Substitutions in a nanobody against a GPW/gp25 family protein

The target is a GPW/gp25 family protein from Paracoccaceae: MTGLSRLTARAIDPDRHLAQSIVDILTTPRGSRVMRRDYGSDLPELIDAPLNGETVVDVFAATAEALDAWEPRLRLRRVEIGAAAAGTMSLVLTGEVGGHPGSFEVSL

The starting binder is a nanobody: EVQLVESGGGLVQAGGSLRLSCAASGSTVRIKYVGWYRQAPGKQRVVVASISEDGSIDYSNSVKGRFTISRDNAKNTVYLQMNSLKPEDTAVYYCWLFESRTVAYWGQGTQVTVSS

A model of the two together, with the target as the first chain:
């Protein structure tokens, strides 16, 4: 059972669980969950707006607010807007997880 | 990479004043968009004040007339002058800046506590 044991041990990946949580938080519109109406972010509403000085502030604020509320394991330090087009956006999030650097990409 | 360091927080009585500073260091940083967020206990972060790329200044309604944001580009430093402080202003205050229109950074925060 040597190969199976190693695969099973490697299937437990806390970074994968954290990345899934971050994606779920940022891509879930606030108010869309029946039992948790404040869960999620305003990002799905913001991706249709023109990207300019005012709207980028809203994007960065919504990202920080949602992660502070729902994923405290990540201490967010940096957000980069990657690709952006009408109705689509990617974000690269950089921060600290358990005292160590972490980086996550989210497509909206 | 840009590093932001906030200072100037502390304990102050209601009606008092504090001046927060946010120093940016790192590569060749030119401050394009800057602002201050605060996070009150049990609340999400909210924008308090910002300076847009064109120099336009915006404040939240809760701080208009009491807070003044400014910047010193020669020192790569952003300030928040907070006057007529209220207990409701108690929060951790974070500065942020855009290095470009696509990259934002936050600092570690500075605690402001306003006692009644």
């Amino acid at each position: 059972m040597t190969g199976l044991s190693r695969l099973t041990a490697r299937a437990i990946d806390p970074d994968r669980h954290l990345a899934q949580s971050i994606v779920d938080i940022l891509t879930t519109p606030r108010g869309s969950r029946v039992m948790r109406r404040d869960y999620g972010s305003d990002l799905p509403e913001l991706i249709d707006a023109p990207l300019n000085g005012e709207t980028v502030v809203d994007v960065f604020a919504a990202t920080a607010e949602a992660l502070d509320a729902w994923e405290p394991r990540l201490r967010l330090r940096r957000v980069e807007i990657g690709a952006a087009a009408a109705g689509t956006m990617s974000l690269v999030l950089t921060g600290e997880v358990g005292g160590h650097p972490g980086s996550f990409e989210v497509s909206l | 990479e840009v590093q932001l360091v906030e200072s100037g927080g502390g304990l102050v009585q209601a009606g008092g004043s504090l001046r927060l500073s946010c120093a940016a260091s790192g590569s060749t940083v030119r401050i394009k968009y800057v602002g201050w967020y605060r996070q009150a206990p049990g609340k999400q972060r909210v924008v308090v004040a910002s300076i847009s790329e064109d120099g336009s200044i915006d404040y939240s309604n809760s701080v208009k007339g009491r807070f003044t944001i400014s910047r010193d580009n020669a020192k790569n430093t952003v300030y928040l002058q907070m006057n007529s402080l209220k207990p409701e202003d108690t929060a951790v205050y974070y500065c942020w800046l855009f290095e470009s229109r696509t990259v934002a950074y936050w600092g570690q925060g500075t605690q402001v506590t306003v006692s009644s």

Numbering runs sequentially along each chain and follows no antibody scheme. The target site is a helix beside a strand. The helix presents a nonpolar face, including Val57, Phe60, Ala61 and Ala64, to binder Tyr37, Trp96, Phe98, Ala104 and Trp106. Along the strand, target Arg77, Val79 and Ile81 form backbone hydrogen bonds with binder Trp106, Ala104 and Thr102, while the charged side chains of target Arg78 and Glu80 meet binder Val103.

Every structure and binding outcome here comes from computation, and none from measurement.

1. Does asparagine in place of Arg101 impair the starting design's binding? No, it improves predicted binding. In the binder's CDR3 loop, arginine only grazes target Asn52, Gly53, Val56, Phe60 and Ile81, whereas asparagine settles against Val56. A short, neutral side chain may suit this largely nonpolar edge better than a long, charged one. Asn101 is carried forward.

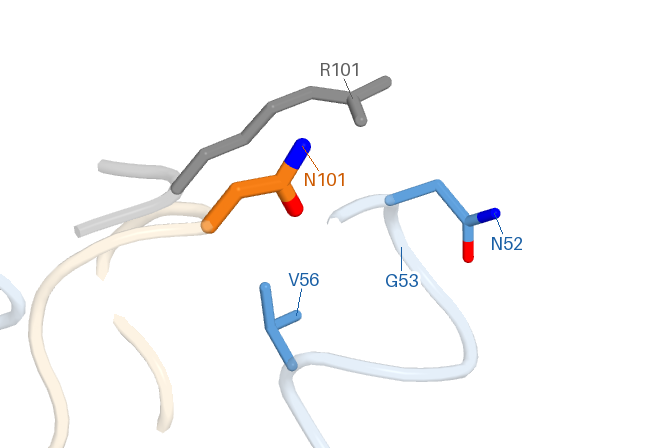
Asparagine (orange) in place of binder Arg101 (gray), with target Asn52, Gly53 and Val56 in blue. Each close-up shows one of several predicted models, with close polar atoms joined by dashes; the text follows the consensus of the predictions, so the two can differ.

2. With threonine in place of Asp58, does the nanobody bind less or more avidly than the best design so far? Less avidly, by prediction. Neither side chain at this CDR2 position makes lasting contact with the target, so the contacts do not explain the loss. Asp58 stays.

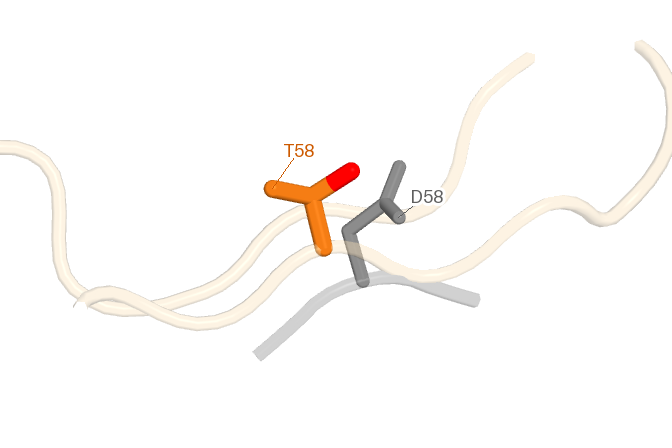
Threonine in place of binder Asp58, with no target residue near enough to draw.

3. Is binding gained or reduced with aspartate in place of Phe98? Predicted binding is reduced. This CDR3 phenylalanine lies against target Val57 and Phe60, and aspartate keeps only Phe60. Pressing a carboxylate against a nonpolar surface probably strips it of water without supplying a polar partner. The substitution is dropped.

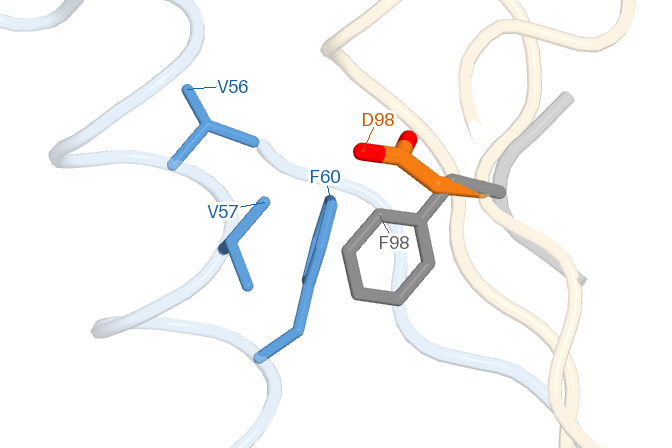
Aspartate in place of binder Phe98, with target Val56, Val57 and Phe60.

4. Is isoleucine in place of Val103 bad news for binding? No, the prediction is about neutral. Both side chains rest against target Arg78 and Glu80, and isoleucine's extra carbon finds no new partner. Val103 stays in CDR3.

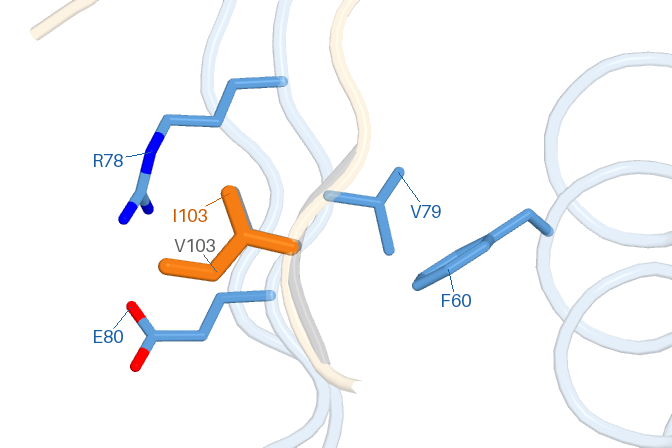
Isoleucine in place of binder Val103, with target Phe60, Arg78, Val79 and Glu80.

5. Does tyrosine in place of Ala104 impair binding? Yes, predicted binding is impaired. This CDR3 alanine touches target Phe60 while its backbone hydrogen-bonds to target Val79. With tyrosine, no reliable bound arrangement emerges. A plausible reading is that the paired backbones leave too little room for a ring. Ala104 is kept.

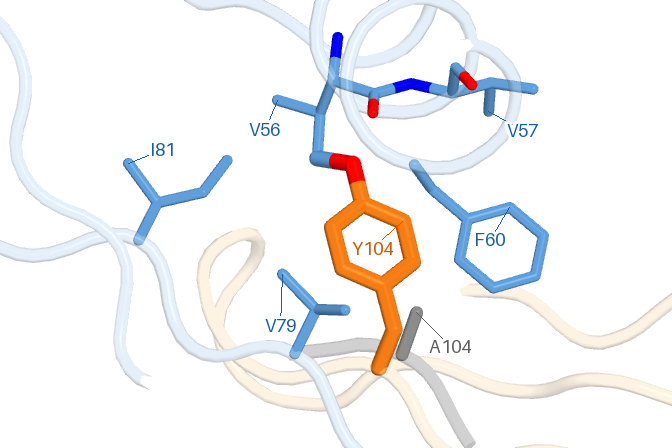
Tyrosine in place of binder Ala104, with target Val56, Val57, Phe60, Val79 and Ile81.

6. Does leucine in place of Phe98 make the nanobody bind less or more avidly? More avidly, as modelled. Leucine keeps the contact with target Phe60 and gives up Val57, which binder Trp96 now touches. Binder Arg45 also shifts its packing from target Asp68 to Ala64. A smaller side chain that is still nonpolar may let its neighbours fit the helix better. Leu98 joins Asn101 in the best design so far.

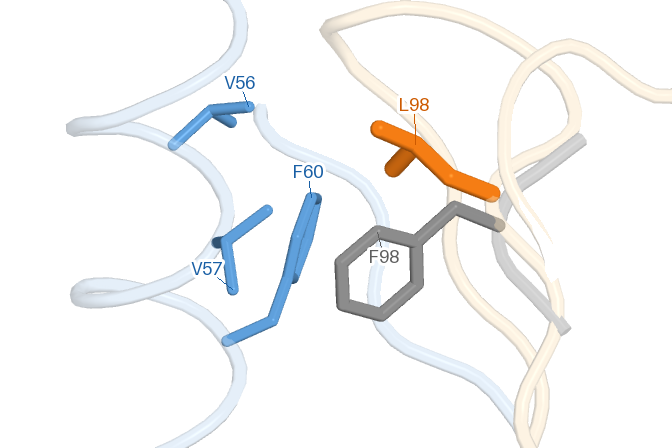
Leucine in place of binder Phe98, with target Val56, Val57 and Phe60.

7. Is binding gained or reduced with valine in place of Thr102? Neither; predicted binding is about unchanged. Valine preserves this CDR3 position's backbone hydrogen bond to target Ile81 and adds packing against that residue, while binder Gln44 loses contact with target Glu65. With no net benefit, Thr102 stays.

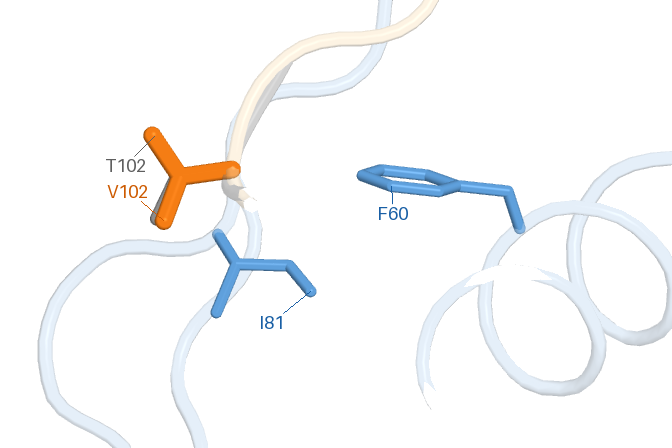
Valine in place of binder Thr102, with target Phe60 and Ile81.

8. Is phenylalanine in place of Thr102 bad news for binding? No, computed binding is much the same. The backbone bond to target Ile81 holds and phenylalanine leans on that residue, while binder Arg45 leaves target Ala64. There appears to be room for the ring but little reward for it, and it is not adopted.

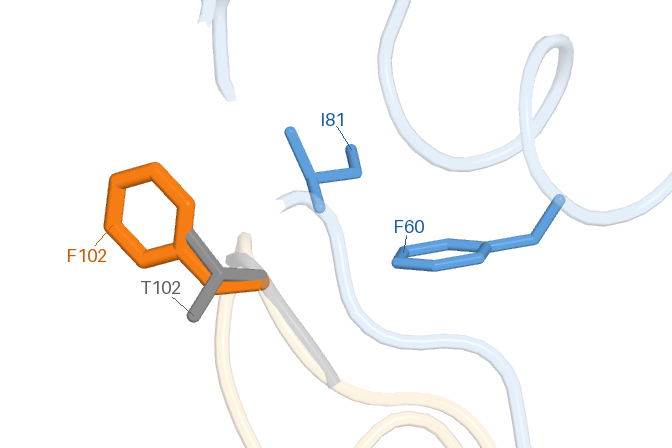
Phenylalanine in place of binder Thr102, with target Phe60 and Ile81.

9. Does tryptophan in place of Leu98 impair binding? Yes, predicted binding is severely impaired. Leucine sits against target Phe60, but the tryptophan variant cannot be placed on the target with confidence. Since leucine also outperforms phenylalanine, excess bulk is a likely cause. Leu98 remains.

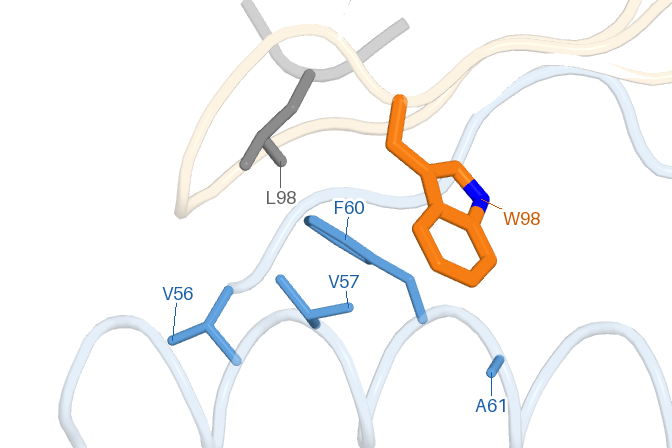
Tryptophan in place of binder Leu98, with target Val56, Val57, Phe60 and Ala61.

10. With tryptophan in place of Thr102, does the nanobody bind less or more avidly? Far less avidly, by prediction. Threonine pairs its backbone with target Ile81, whereas tryptophan yields no trustworthy complex to inspect. Phenylalanine is tolerated here, so the larger double ring may exceed the available space. Thr102 is retained.

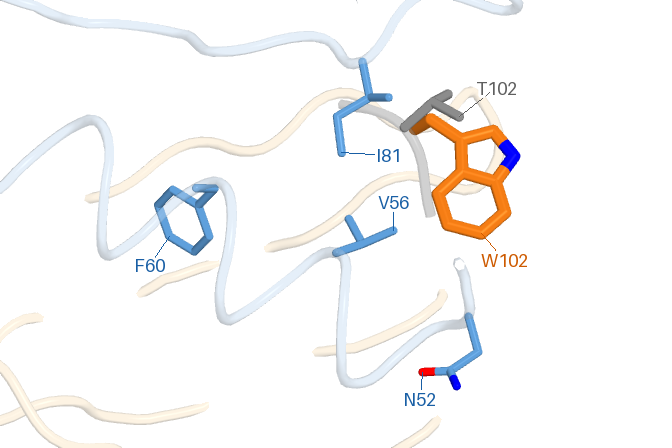
Tryptophan in place of binder Thr102, with target Asn52, Val56, Phe60 and Ile81.

11. Is binding gained or reduced with isoleucine in place of Thr102? Neither; modelled binding is about level. Like valine and phenylalanine, isoleucine keeps the backbone bond to target Ile81 and adds packing there. This suggests that the backbone does most of the work at this position, provided the side chain fits. Thr102 stays.

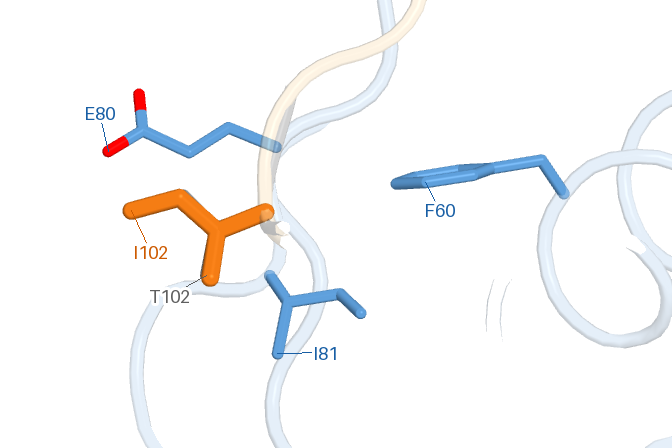
Isoleucine in place of binder Thr102, with target Phe60, Glu80 and Ile81.

12. Is isoleucine in place of Val34 bad news for binding? No, it is predicted to make little difference. Neither residue at this CDR1 position steadily touches the target. Elsewhere, binder Arg45 moves its packing from target Ala64 to Asp68, and binder Gln44 parts from target Glu65. Val34 is kept.

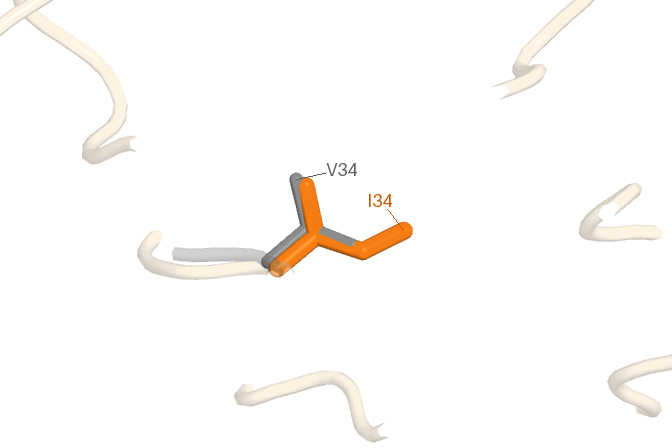
Isoleucine in place of binder Val34, with no target residue near enough to draw.

13. Does arginine in place of Val103 impair binding? Yes, predicted binding falls sharply. Arginine still lies against target Arg78 and Glu80, and even forms a salt bridge with Glu80. However, it brings its positive charge close to Arg78, and binder Tyr105 loses its hydrogen bond to that residue. The repulsion and lost bond probably outweigh the new bridge. Val103 remains.

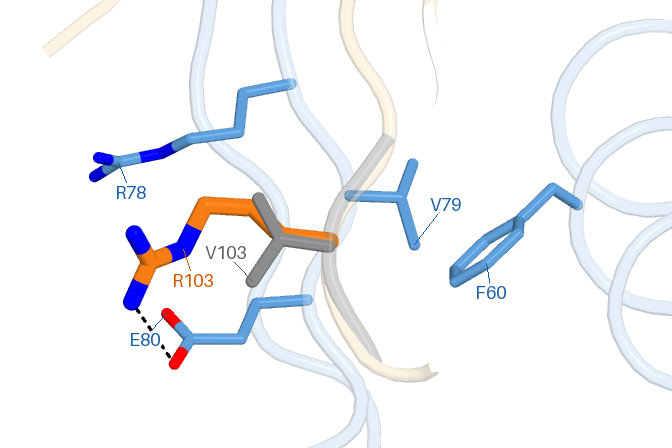
Arginine in place of binder Val103, with target Phe60, Arg78, Val79 and Glu80.

14. Does arginine in place of Leu98 make the nanobody bind less or more avidly? Less avidly, as computed. Arginine keeps the contact with target Phe60, reaches Val56 and hydrogen-bonds to the backbone of Gly53. These additions apparently fail to repay the cost of a charge on a nonpolar patch, echoing the result with aspartate. Leu98 stays.

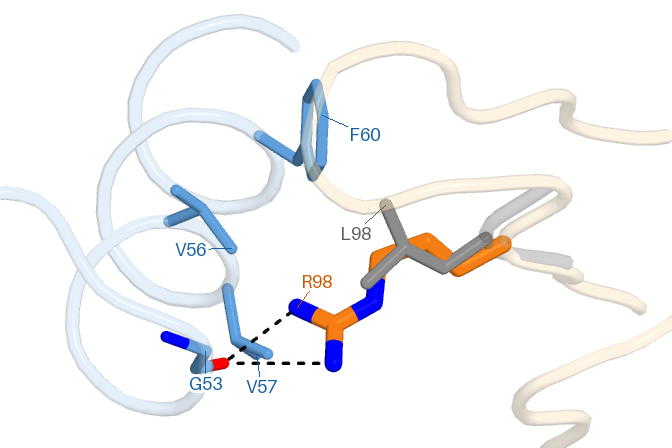
Arginine in place of binder Leu98, with target Gly53, Val56, Val57 and Phe60.

15. Is binding gained or reduced with isoleucine in place of Ala104? Greatly reduced, in the prediction. Alanine fits against target Phe60 and pairs with the backbone of Val79, while the isoleucine variant's placement is uncertain. A side chain that branches so near the backbone may crowd this junction of helix and strand. Ala104 is retained.

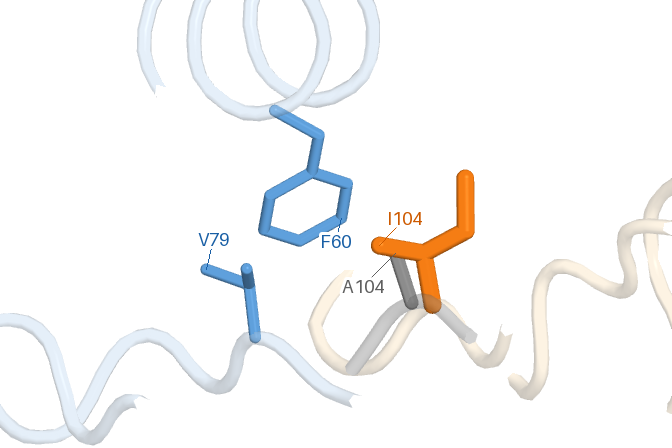
Isoleucine in place of binder Ala104, with target Phe60 and Val79.

16. Is methionine in place of Trp96 bad news for binding? No, very good news: predicted binding rises greatly. Both CDR3 side chains touch target Val57, so the contact changes lie in the framework. Binder Gln39 now meets target Glu65, binder Gln44 hydrogen-bonds to target Asp42, and binder Arg45 gains a backbone hydrogen bond to Glu65, although binder Trp106 loses its packing against target Val79. The slimmer, flexible methionine may let the framework settle closer to the target. Met96 joins Leu98 and Asn101 in the best design so far.

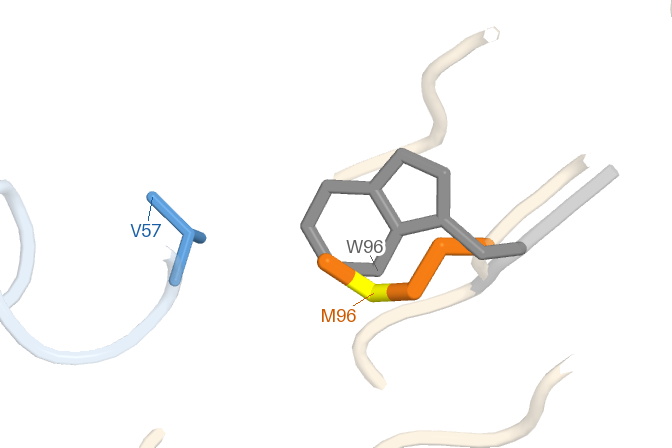
Methionine in place of binder Trp96, with target Val57.

17. Does methionine in place of Ala104 impair binding? Yes, modelled binding is badly impaired. Methionine keeps alanine's contacts and adds packing against target Val79. Yet binder Tyr37 separates from target Ala61, and binder Gln108 loses its hydrogen bond and packing with target Arg75. The extra bulk may wedge the surfaces apart, consistent with the tyrosine and isoleucine results. Ala104 stays.

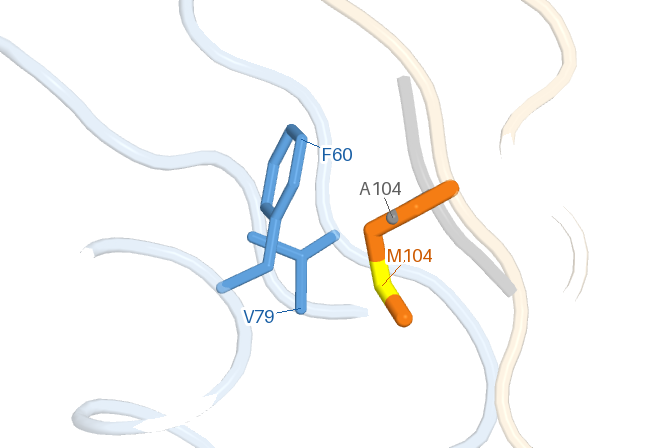
Methionine in place of binder Ala104, with target Phe60 and Val79.

18. With alanine in place of Val103, does the nanobody bind less or more avidly? Less avidly, by prediction. Alanine touches target Glu80 but no longer reaches Arg78, and binder Thr102 loses the packing against target Ile81 that it has in the best design so far. A new salt bridge from binder Glu99 to target Arg78 does not compensate. The position seems to need more nonpolar bulk than a methyl group, and Val103 is kept.

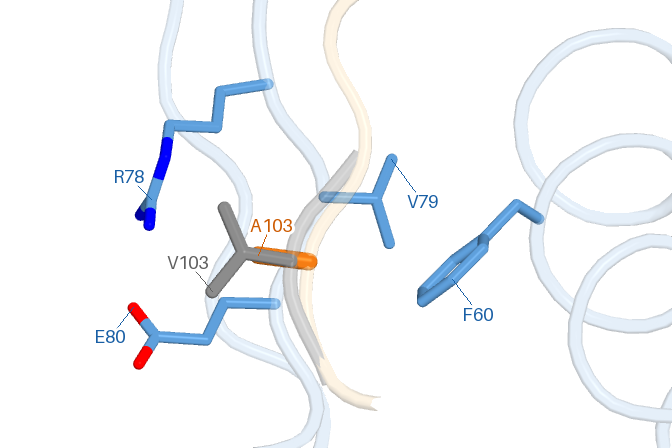
Alanine in place of binder Val103, with target Phe60, Arg78, Val79 and Glu80.

19. Is binding gained or reduced with tryptophan in place of Tyr33? Neither; predicted binding is about the same. Either ring in CDR1 rests on target Val57. Binder Met96 gains contact with target Phe60, while the links that binder Gln39, Gln44 and Arg45 acquire in trial 16 disappear. These changes may offset one another. Tyr33 stays.

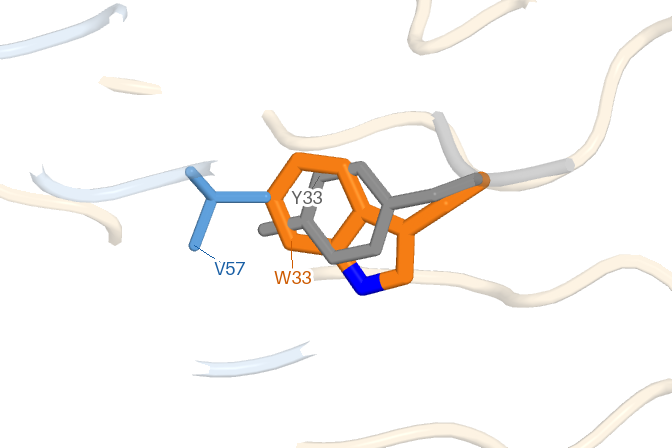
Tryptophan in place of binder Tyr33, with target Val57.

The best design overall comes from trial 16, with methionine in place of Trp96, leucine in place of Phe98 and asparagine in place of Arg101. Its interface is modelled with confidence, and it is predicted to bind far better than the starting design.

Its sequence is: EVQLVESGGGLVQAGGSLRLSCAASGSTVRIKYVGWYRQAPGKQRVVVASISEDGSIDYSNSVKGRFTISRDNAKNTVYLQMNSLKPEDTAVYYCMLLESNTVAYWGQGTQVTVSS

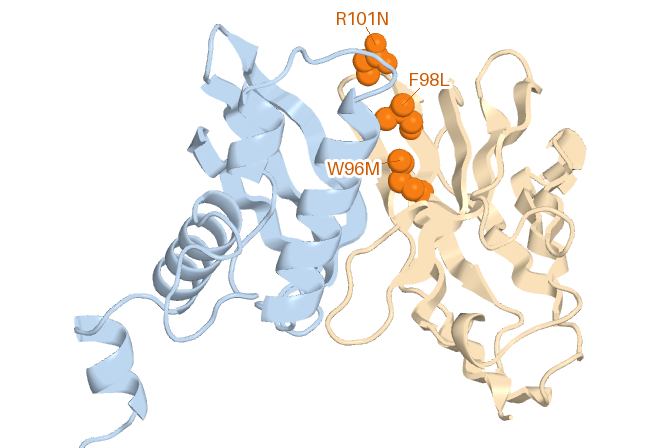
The final complex, with the target pale blue, the binder pale orange and the side chains that differ from the start as orange spheres.

What does this target want from a binder? The predictions favor backbone pairing from binder positions 102, 104 and 106 to the target strand, with compact nonpolar side chains facing the helix. Position 104 does best as alanine, with every larger replacement faring worse. Methionine at 96 and leucine at 98 suit target Val57 and Phe60 better than the aromatic residues tried, and asparagine is preferred to arginine at 101. Position 103 favors valine or isoleucine against target Arg78 and Glu80, while 102 accepts threonine, valine, isoleucine or phenylalanine.

Around this core, binder Tyr37 and Trp106 cover the helix, and binder Glu1, Gln44, Arg45, Tyr94, Tyr105 and Gln108 supply polar bonds, though no trial tests them directly. The predictions argue against either charge at binder position 98, tryptophan at 98 or 102, arginine or alanine at 103 and, for unclear reasons, threonine at 58. They favor side chains that let the whole interface fit over those that merely add a local contact.